Substitutions in an antibody Fv against UPF0349 protein AUC31_04210

The target is the bacterial UPF0349 protein AUC31_04210: MNPIIEFCMSNLANGSEESFAKLEQDPNLDVLEYGCLSYCSQCAESLFALVNGEIVEADTPEELTKKIYEFIEENPLF

The starting Fv is: VH: EVTLKESGPALVKPTQTLTLTCTFSGFSLSTVLVGIGWIRQPPGKALEWLANIHSNDNKYYNPSLKNRLTISKDTSKNQVVLTMTNMDPVDTATYYCARIMTFSFDVWGQGTMVTVSS VL: DIQMTQSPSSLSASVGDRVTITCLASEDIWFFLAWYQQKPGKAPKLLIYAADFLQSGVPSRFSGSGSGTDYTLTISSLQPEDFATYYCQQSYDYPWTFGGGTKVEIK

Modelled complex:
Amino acid sequence: MNPIIEFCMSNLANGSEESFAKLEQDPNLDVLEYGCLSYCSQCAESLFALVNGEIVEADTPEELTKKIYEFIEENPLF
Amino acid sequence: EVTLKESGPALVKPTQTLTLTCTFSGFSLSTVLVGIGWIRQPPGKALEWLANIHSNDNKYYNPSLKNRLTISKDTSKNQVVLTMTNMDPVDTATYYCARIMTFSFDVWGQGTMVTVSS
Amino acid sequence: DIQMTQSPSSLSASVGDRVTITCLASEDIWFFLAWYQQKPGKAPKLLIYAADFLQSGVPSRFSGSGSGTDYTLTISSLQPEDFATYYCQQSYDYPWTFGGGTKVEIK
């Protein structure tokens, strides 16, 4: 079962787009975008995504991507 | 303990097809973000990436080898097989298989030397 | 294709010296960079992954740094067993590519 990575469209517009694009290239991940994930306060303060429903935050798309992969490694689905 | 071992012929004639098998233990290719890669190293020269296969059966090949490579896996046997067609003396090298984790080759086999000569 | 340029191609240093090896990528590879050590007649060994994470079982005198296109492997106090060739490798985009190697010789 592939990890599910969810981005919101307003956070993509605020700077998470490069993270989305890089992760989308990984066939081991299910990367999805939504209009709203109900995390508007996080969207205004940081870049973020949900990894299997858990929030991961960073200040840059590079850092966000690195934290997403670290989270997956530390929290395997089974 | 994670181990990998390469097996195949030590000597191949030009134009023949090389088949190498990587037999591994201590992990499964059903784990997310796990894969097996093949890397070669001509005597005294740098490492060259050949191919990757991932747990979801996605495959990636070095385009410089002009579609000479085929990689496959048999998860039930814990094996990955690399086939390289139309061998040439310039393909003489040590061939390694290695486990892919965290976008890196974290455990390597000992390598197998393949000599291509008439 | 992303080209990886290592410098220097070789160096000699004394035990206890701080050694720095540089790897330049032709494109931004973010953090998708690994460092390997290879001793003569042996398979490579992973030292550093994701630019700056130390692989389990690797001595703490090894460290990695850098981002973007410029990456560095540092050995803080060179030991006799560190005589080897070192390779960087990017995994940002296919084909994955290695640097040309840096041979470290101990005086």

The site takes in the target's helical stretches from Glu18 to Lys22 and from Pro61 to Glu73, along with loop residues such as Pro3, Pro27 and Asn28. VL lies mainly on the helices and VH mainly on the loops. Binder residues are marked VH or VL, and all others are the target's. Numbering runs sequentially along each chain, following no antibody scheme.

Every structure and effect described here comes from a computed prediction, and none is measured. Each mutant is compared with the template, the best design so far.

1. VL Phe31 rests against Thr65 and Lys66. If we change VL phenylalanine 31 to lysine, is the binder predicted to hold the target more firmly? No, far less firmly. The mutant has no reliable modelled pose, but we can infer that a flexible positive side chain is a poor replacement for a ring lying beside the target's own lysine.

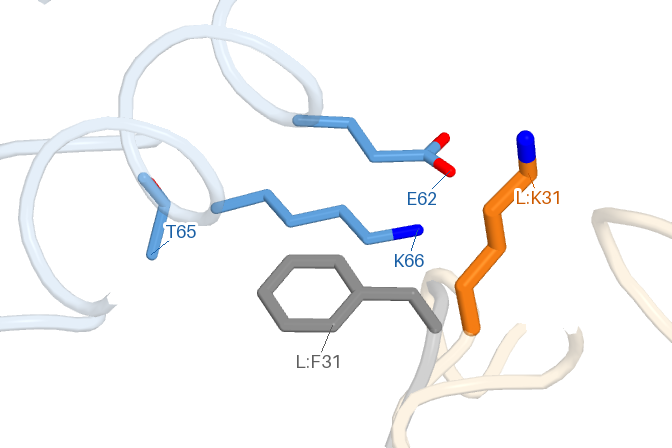
VL phenylalanine 31 to lysine, placed on the template's pose, with the old side chain gray, the new one orange, and target Glu62, Thr65 and Lys66 blue. Dashes in these pictures mark polar contacts in a single prediction; the discussion ignores those that don't recur across predictions.

2. VH Ser55 only grazes Asn28. Imagine changing just VH serine 55 to alanine: how does the predicted affinity compare? It is roughly unchanged, so the template stays. The alanine makes no lasting contact, and its neighbours trade interactions around Pro27 and Asn28. The serine hydroxyl seems to contribute little.

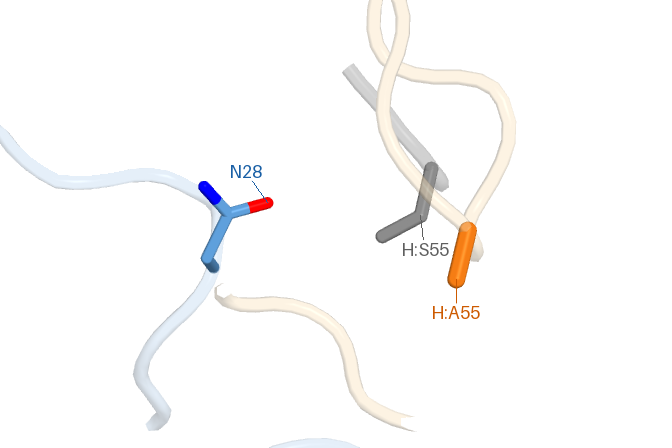
VH serine 55 to alanine, beside target Asn28.

3. VL Trp30 lies across Glu18, Lys22, Pro61, Glu62 and Thr65. Would you expect VL tryptophan 30 to tyrosine to help the binder engage? No, it is predicted to hinder engagement severely, and no dependable pose emerges. Tyrosine is still aromatic, but it is probably too small to span both helices as tryptophan's fused rings do.

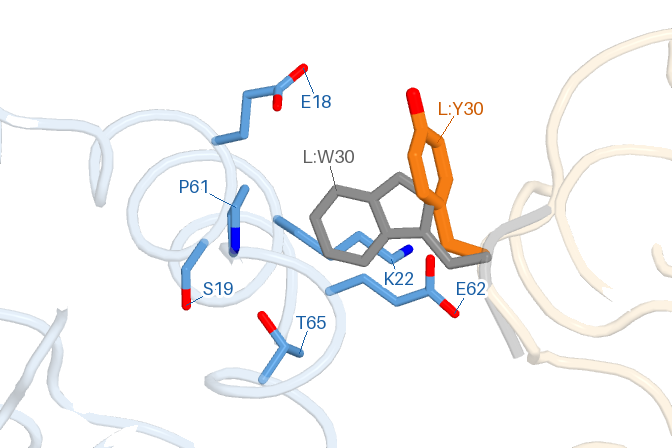
VL tryptophan 30 to tyrosine, placed on the template's pose among target Glu18, Ser19, Lys22, Pro61, Glu62 and Thr65.

4. Return to the ring on Thr65 and Lys66. With VL phenylalanine 31 to tyrosine, is the modelled grip any firmer? No, it is much weaker, and the binder's placement becomes uncertain. Only a hydroxyl has been added. Taken with the lysine result, this suggests a snug spot that tolerates polar groups poorly.

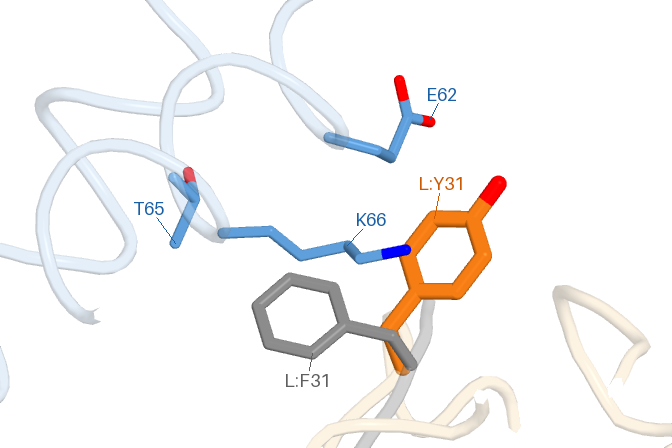
VL phenylalanine 31 to tyrosine, with target Glu62, Thr65 and Lys66.

5. VL Phe32 sits against Lys22 and Tyr69. Picture a mutant differing only by VL phenylalanine 32 to leucine: what happens to the computed affinity? It falls steeply, leaving no trustworthy pose to inspect. Leucine is hydrophobic too, so what is missing is likely the flat aromatic face, which suits both a lysine's carbon chain and a tyrosine's ring.

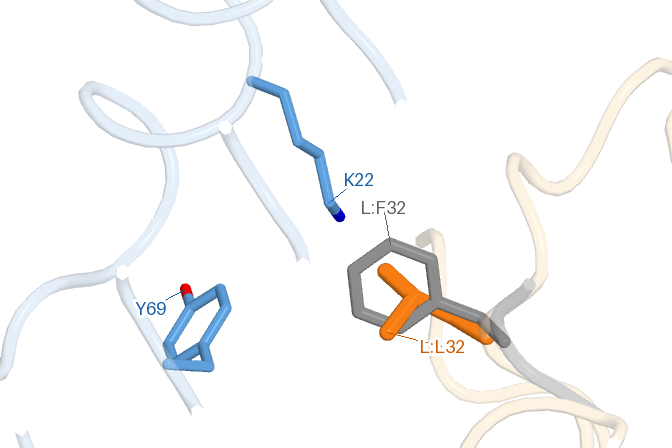
VL phenylalanine 32 to leucine, with target Lys22 and Tyr69.

6. VL Asp52 forms a salt bridge with Lys66. Should VL aspartate 52 to arginine help engagement? No, predicted binding is far worse. The new contacts cannot be read with confidence, but reversing the charge presumably turns attraction to Lys66 into repulsion.

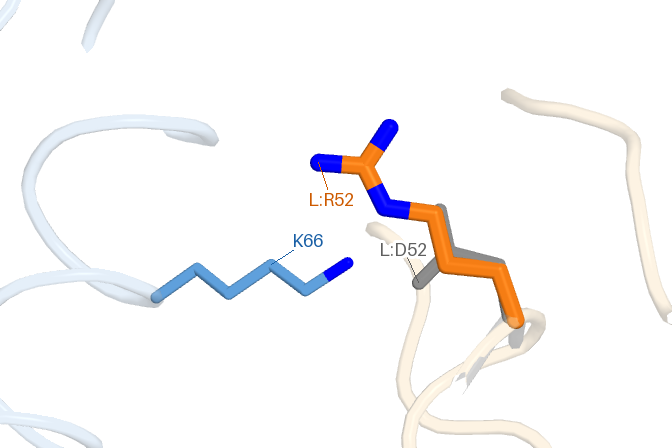
VL aspartate 52 to arginine, placed on the template's pose near target Lys66.

7. VH Phe103 leans on Tyr69. Would VH phenylalanine 103 to arginine tighten the predicted hold? No, it loosens it greatly, and the complex has no well-defined arrangement. A charged, flexible side chain probably cannot reproduce the contact between aromatic rings.

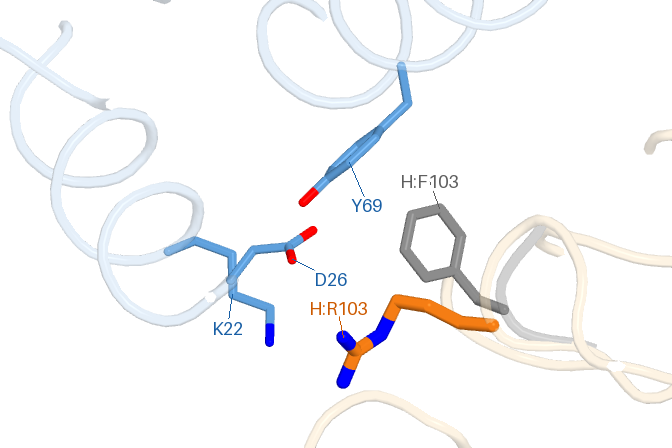
VH phenylalanine 103 to arginine, placed on the template's pose with target Lys22, Asp26 and Tyr69.

8. Now imagine VL tryptophan 30 to serine, replacing the side chain that reaches from Glu18 and Lys22 across to Thr65. Where does the predicted affinity land? Far below the template's, again without a credible pose. Both smaller residues tried here fare badly, which points to tryptophan's broad surface as the thing that matters.

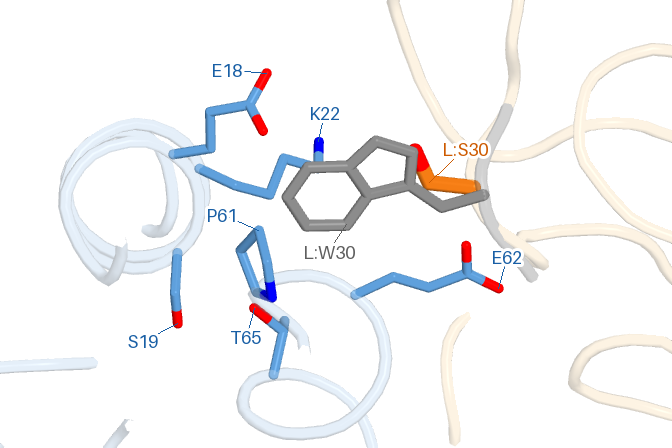
VL tryptophan 30 to serine, placed on the template's pose among target Glu18, Ser19, Lys22, Pro61, Glu62 and Thr65.

9. The framework residue VL Tyr49 scarcely reaches Glu73. Do you expect VL tyrosine 49 to tryptophan to help? No, modelled engagement seems unaffected. The larger ring does settle against Glu73, but that contact apparently adds little. Our template is still the starting Fv.

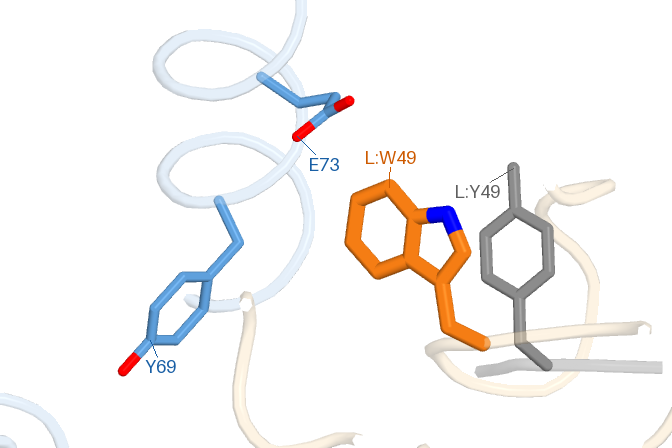
VL tyrosine 49 to tryptophan, with target Tyr69 and Glu73.

10. VL Ala50 hydrogen bonds to Lys66 through its own backbone. If we change VL alanine 50 to tyrosine, is the binder predicted to hold on more firmly? Yes, far more firmly, and this mutant becomes the template. The tyrosine keeps the backbone bond, lies against Lys66 and Glu73, and hydrogen bonds to Glu73. It likely fills space along the helix that alanine leaves empty. That seems to outweigh losing the bond from VH Asn56 to the Pro27 backbone and the contact of VL Trp30 with Pro61.

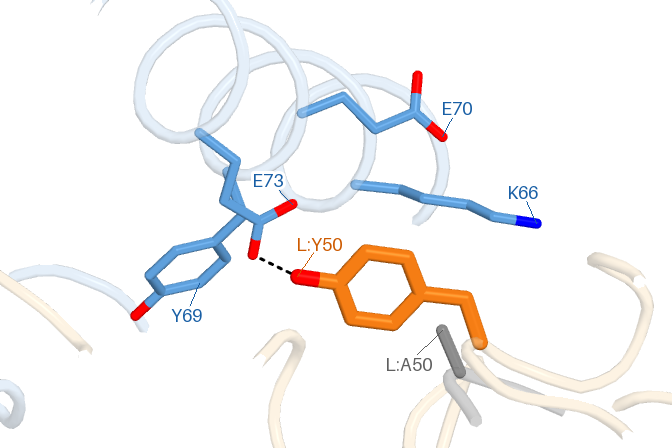
VL alanine 50 to tyrosine, with target Lys66, Tyr69, Glu70 and Glu73.

11. VL Asp28 sits near Glu62, another negative charge. Suppose the only difference is VL aspartate 28 to tyrosine: how does the computed affinity compare? It is about the same, and the substitution is not kept. A hydrogen bond to Glu62 replaces the like-charge pairing. Perhaps water screens this spot enough that neither interaction counts for much.

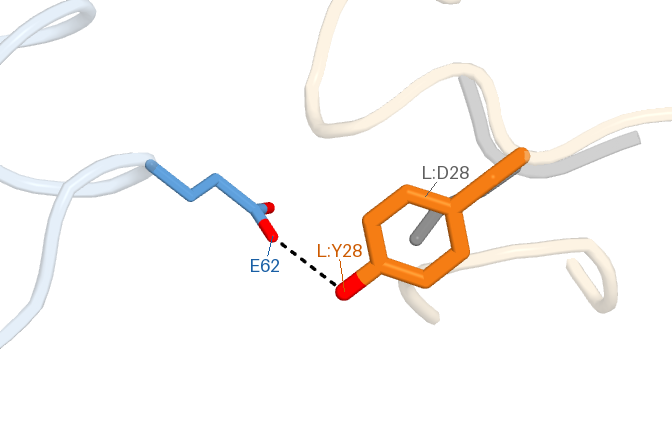
VL aspartate 28 to tyrosine, beside target Glu62.

12. VH Asn56 hydrogen bonds to Asn28. Would you expect VH asparagine 56 to arginine to aid engagement? No, the prediction hardly moves, and the template stands. Arginine lies against Asn28 and hydrogen bonds to the backbone of Met1, while VH Thr102 loses a contact with Glu73. The gains and losses may simply cancel.

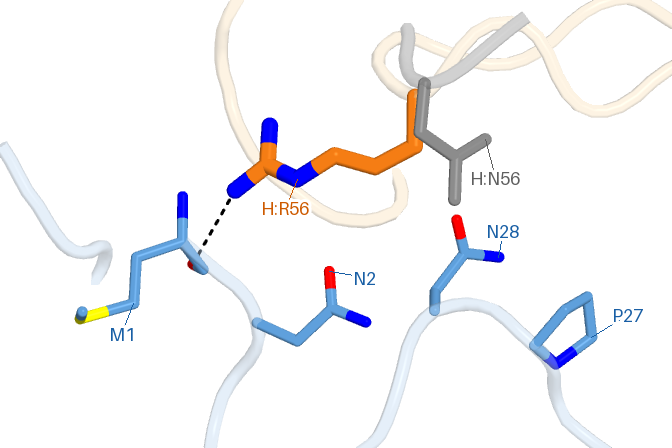
VH asparagine 56 to arginine, with target Met1, Asn2, Pro27 and Asn28.

13. VH Val32 touches Pro3 and Asn28. With VH valine 32 to isoleucine, is the modelled hold firmer? No, it is about as firm as before, so valine stays. Isoleucine keeps those contacts and reaches Phe78, while VH Thr102 again parts from Glu73. There appears to be room for extra bulk, but little reward for it.

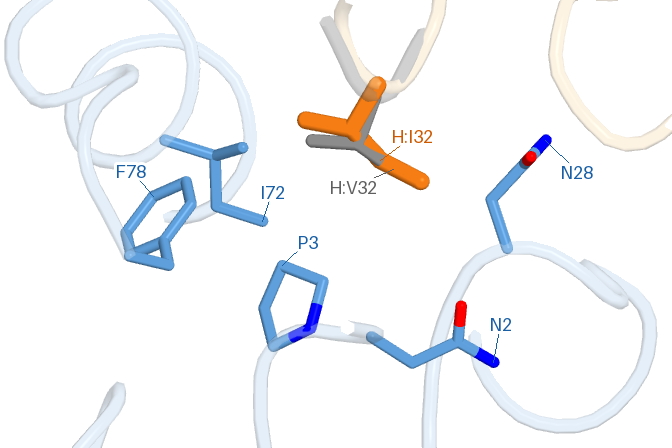
VH valine 32 to isoleucine, with target Asn2, Pro3, Asn28, Ile72 and Phe78.

14. VH His54 makes only glancing contact with Asn28. Imagine VH histidine 54 to aspartate: how does the predicted affinity compare? It is higher, and this mutant becomes the template. The aspartate hydrogen bonds to Asn28, as VH Asn58 now does, and VH Asn56 gains a bond to Asn2. Farther off, VL Trp30 picks up Ser19, while VL Phe31 loses Thr65 and VL Phe32 loses Lys22. A short hydrogen bond acceptor suits the amide of Asn28 and plausibly helps organize the polar network around it.

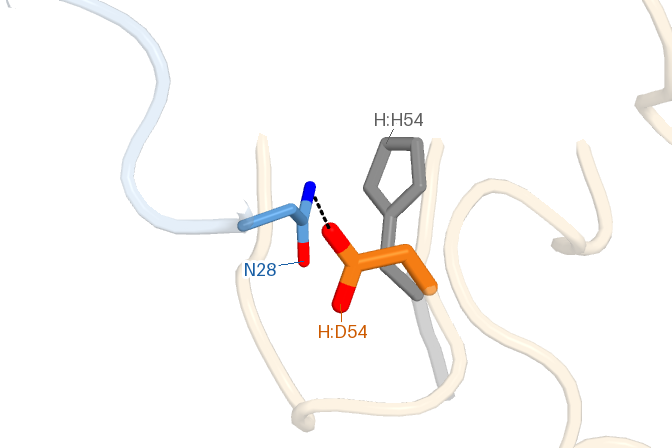
VH histidine 54 to aspartate, beside target Asn28.

15. VL Phe53 rests on Lys66 and Glu70. Should VL phenylalanine 53 to aspartate help the binder engage? Yes, it is predicted to help, and it is carried forward. The aspartate joins VL Asp52 in forming a salt bridge with Lys66, which apparently outweighs its nearness to the negative Glu70. VL Phe31 regains Thr65 and VL Phe32 trades Thr65 for Lys22, while VL Trp30 lets go of Ser19 and Pro61.

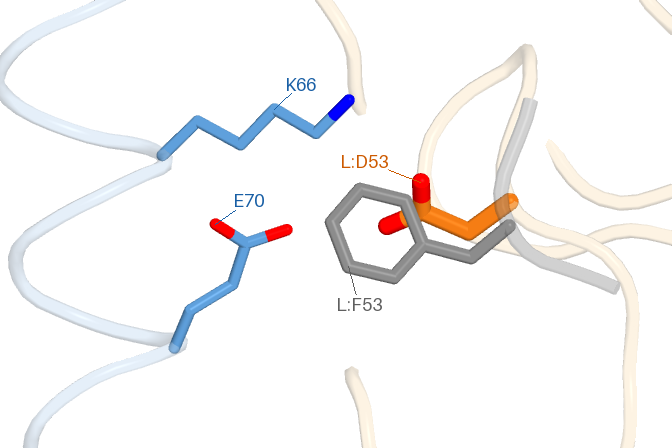
VL phenylalanine 53 to aspartate, with target Lys66 and Glu70.

16. VH Phe103 still leans on Tyr69. Would VH phenylalanine 103 to tyrosine give a firmer predicted hold? No, it is much the same, and phenylalanine stays. Tyrosine keeps the ring contact and adds hydrogen bonds to Asp26 and Tyr69, and VL Tyr50 now touches Tyr69 too. Set beside the arginine result, this suggests that the ring does the work, while the new bonds may only repay the cost of taking the hydroxyl out of water.

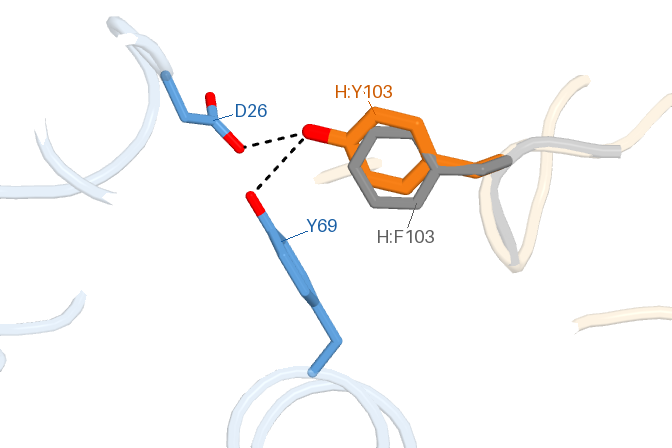
VH phenylalanine 103 to tyrosine, with target Asp26 and Tyr69.

The best design is therefore mutant 15, combining VL alanine 50 to tyrosine, VH histidine 54 to aspartate and VL phenylalanine 53 to aspartate. It is predicted to bind far better than the starting Fv, and its interface is modelled with confidence.

Its sequence is: VH: EVTLKESGPALVKPTQTLTLTCTFSGFSLSTVLVGIGWIRQPPGKALEWLANIDSNDNKYYNPSLKNRLTISKDTSKNQVVLTMTNMDPVDTATYYCARIMTFSFDVWGQGTMVTVSS VL: DIQMTQSPSSLSASVGDRVTITCLASEDIWFFLAWYQQKPGKAPKLLIYYADDLQSGVPSRFSGSGSGTDYTLTISSLQPEDFATYYCQQSYDYPWTFGGGTKVEIK

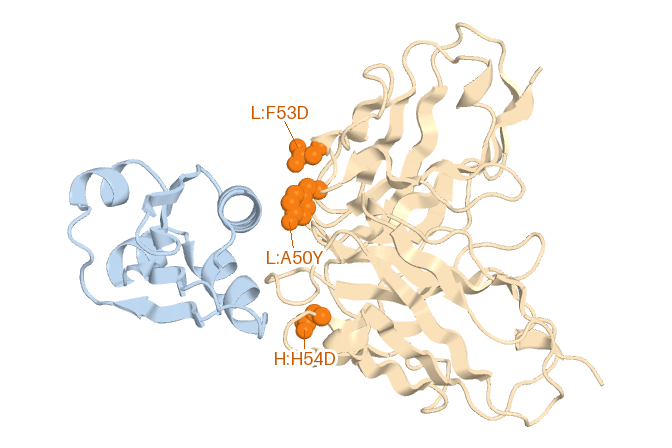
The whole final complex, with the target pale blue, the binder pale orange and the side chains that differ from the start as orange spheres.

So what does this target want from a binder? The predictions favor aromatic side chains over its helices: tryptophan at VL 30 spanning both, phenylalanine at VL 31 on Thr65 and Lys66, phenylalanine at VL 32 on Lys22 and Tyr69, tyrosine at VL 50 reaching Glu73, and phenylalanine or tyrosine at VH 103 on Tyr69. They also favor aspartates at VL 52 and VL 53 to pair with Lys66, and at VH 54 to hydrogen bond with Asn28.

They argue against shrinking VL 30, adding even a hydroxyl at VL 31, giving up the ring at VL 32, and putting a positive charge at VL 31, VL 52 or VH 103. The substitutions tried at VL 28, VL 49, VH 32, VH 55 and VH 56 make little predicted difference, so an extra contact in a model does not by itself make a better design.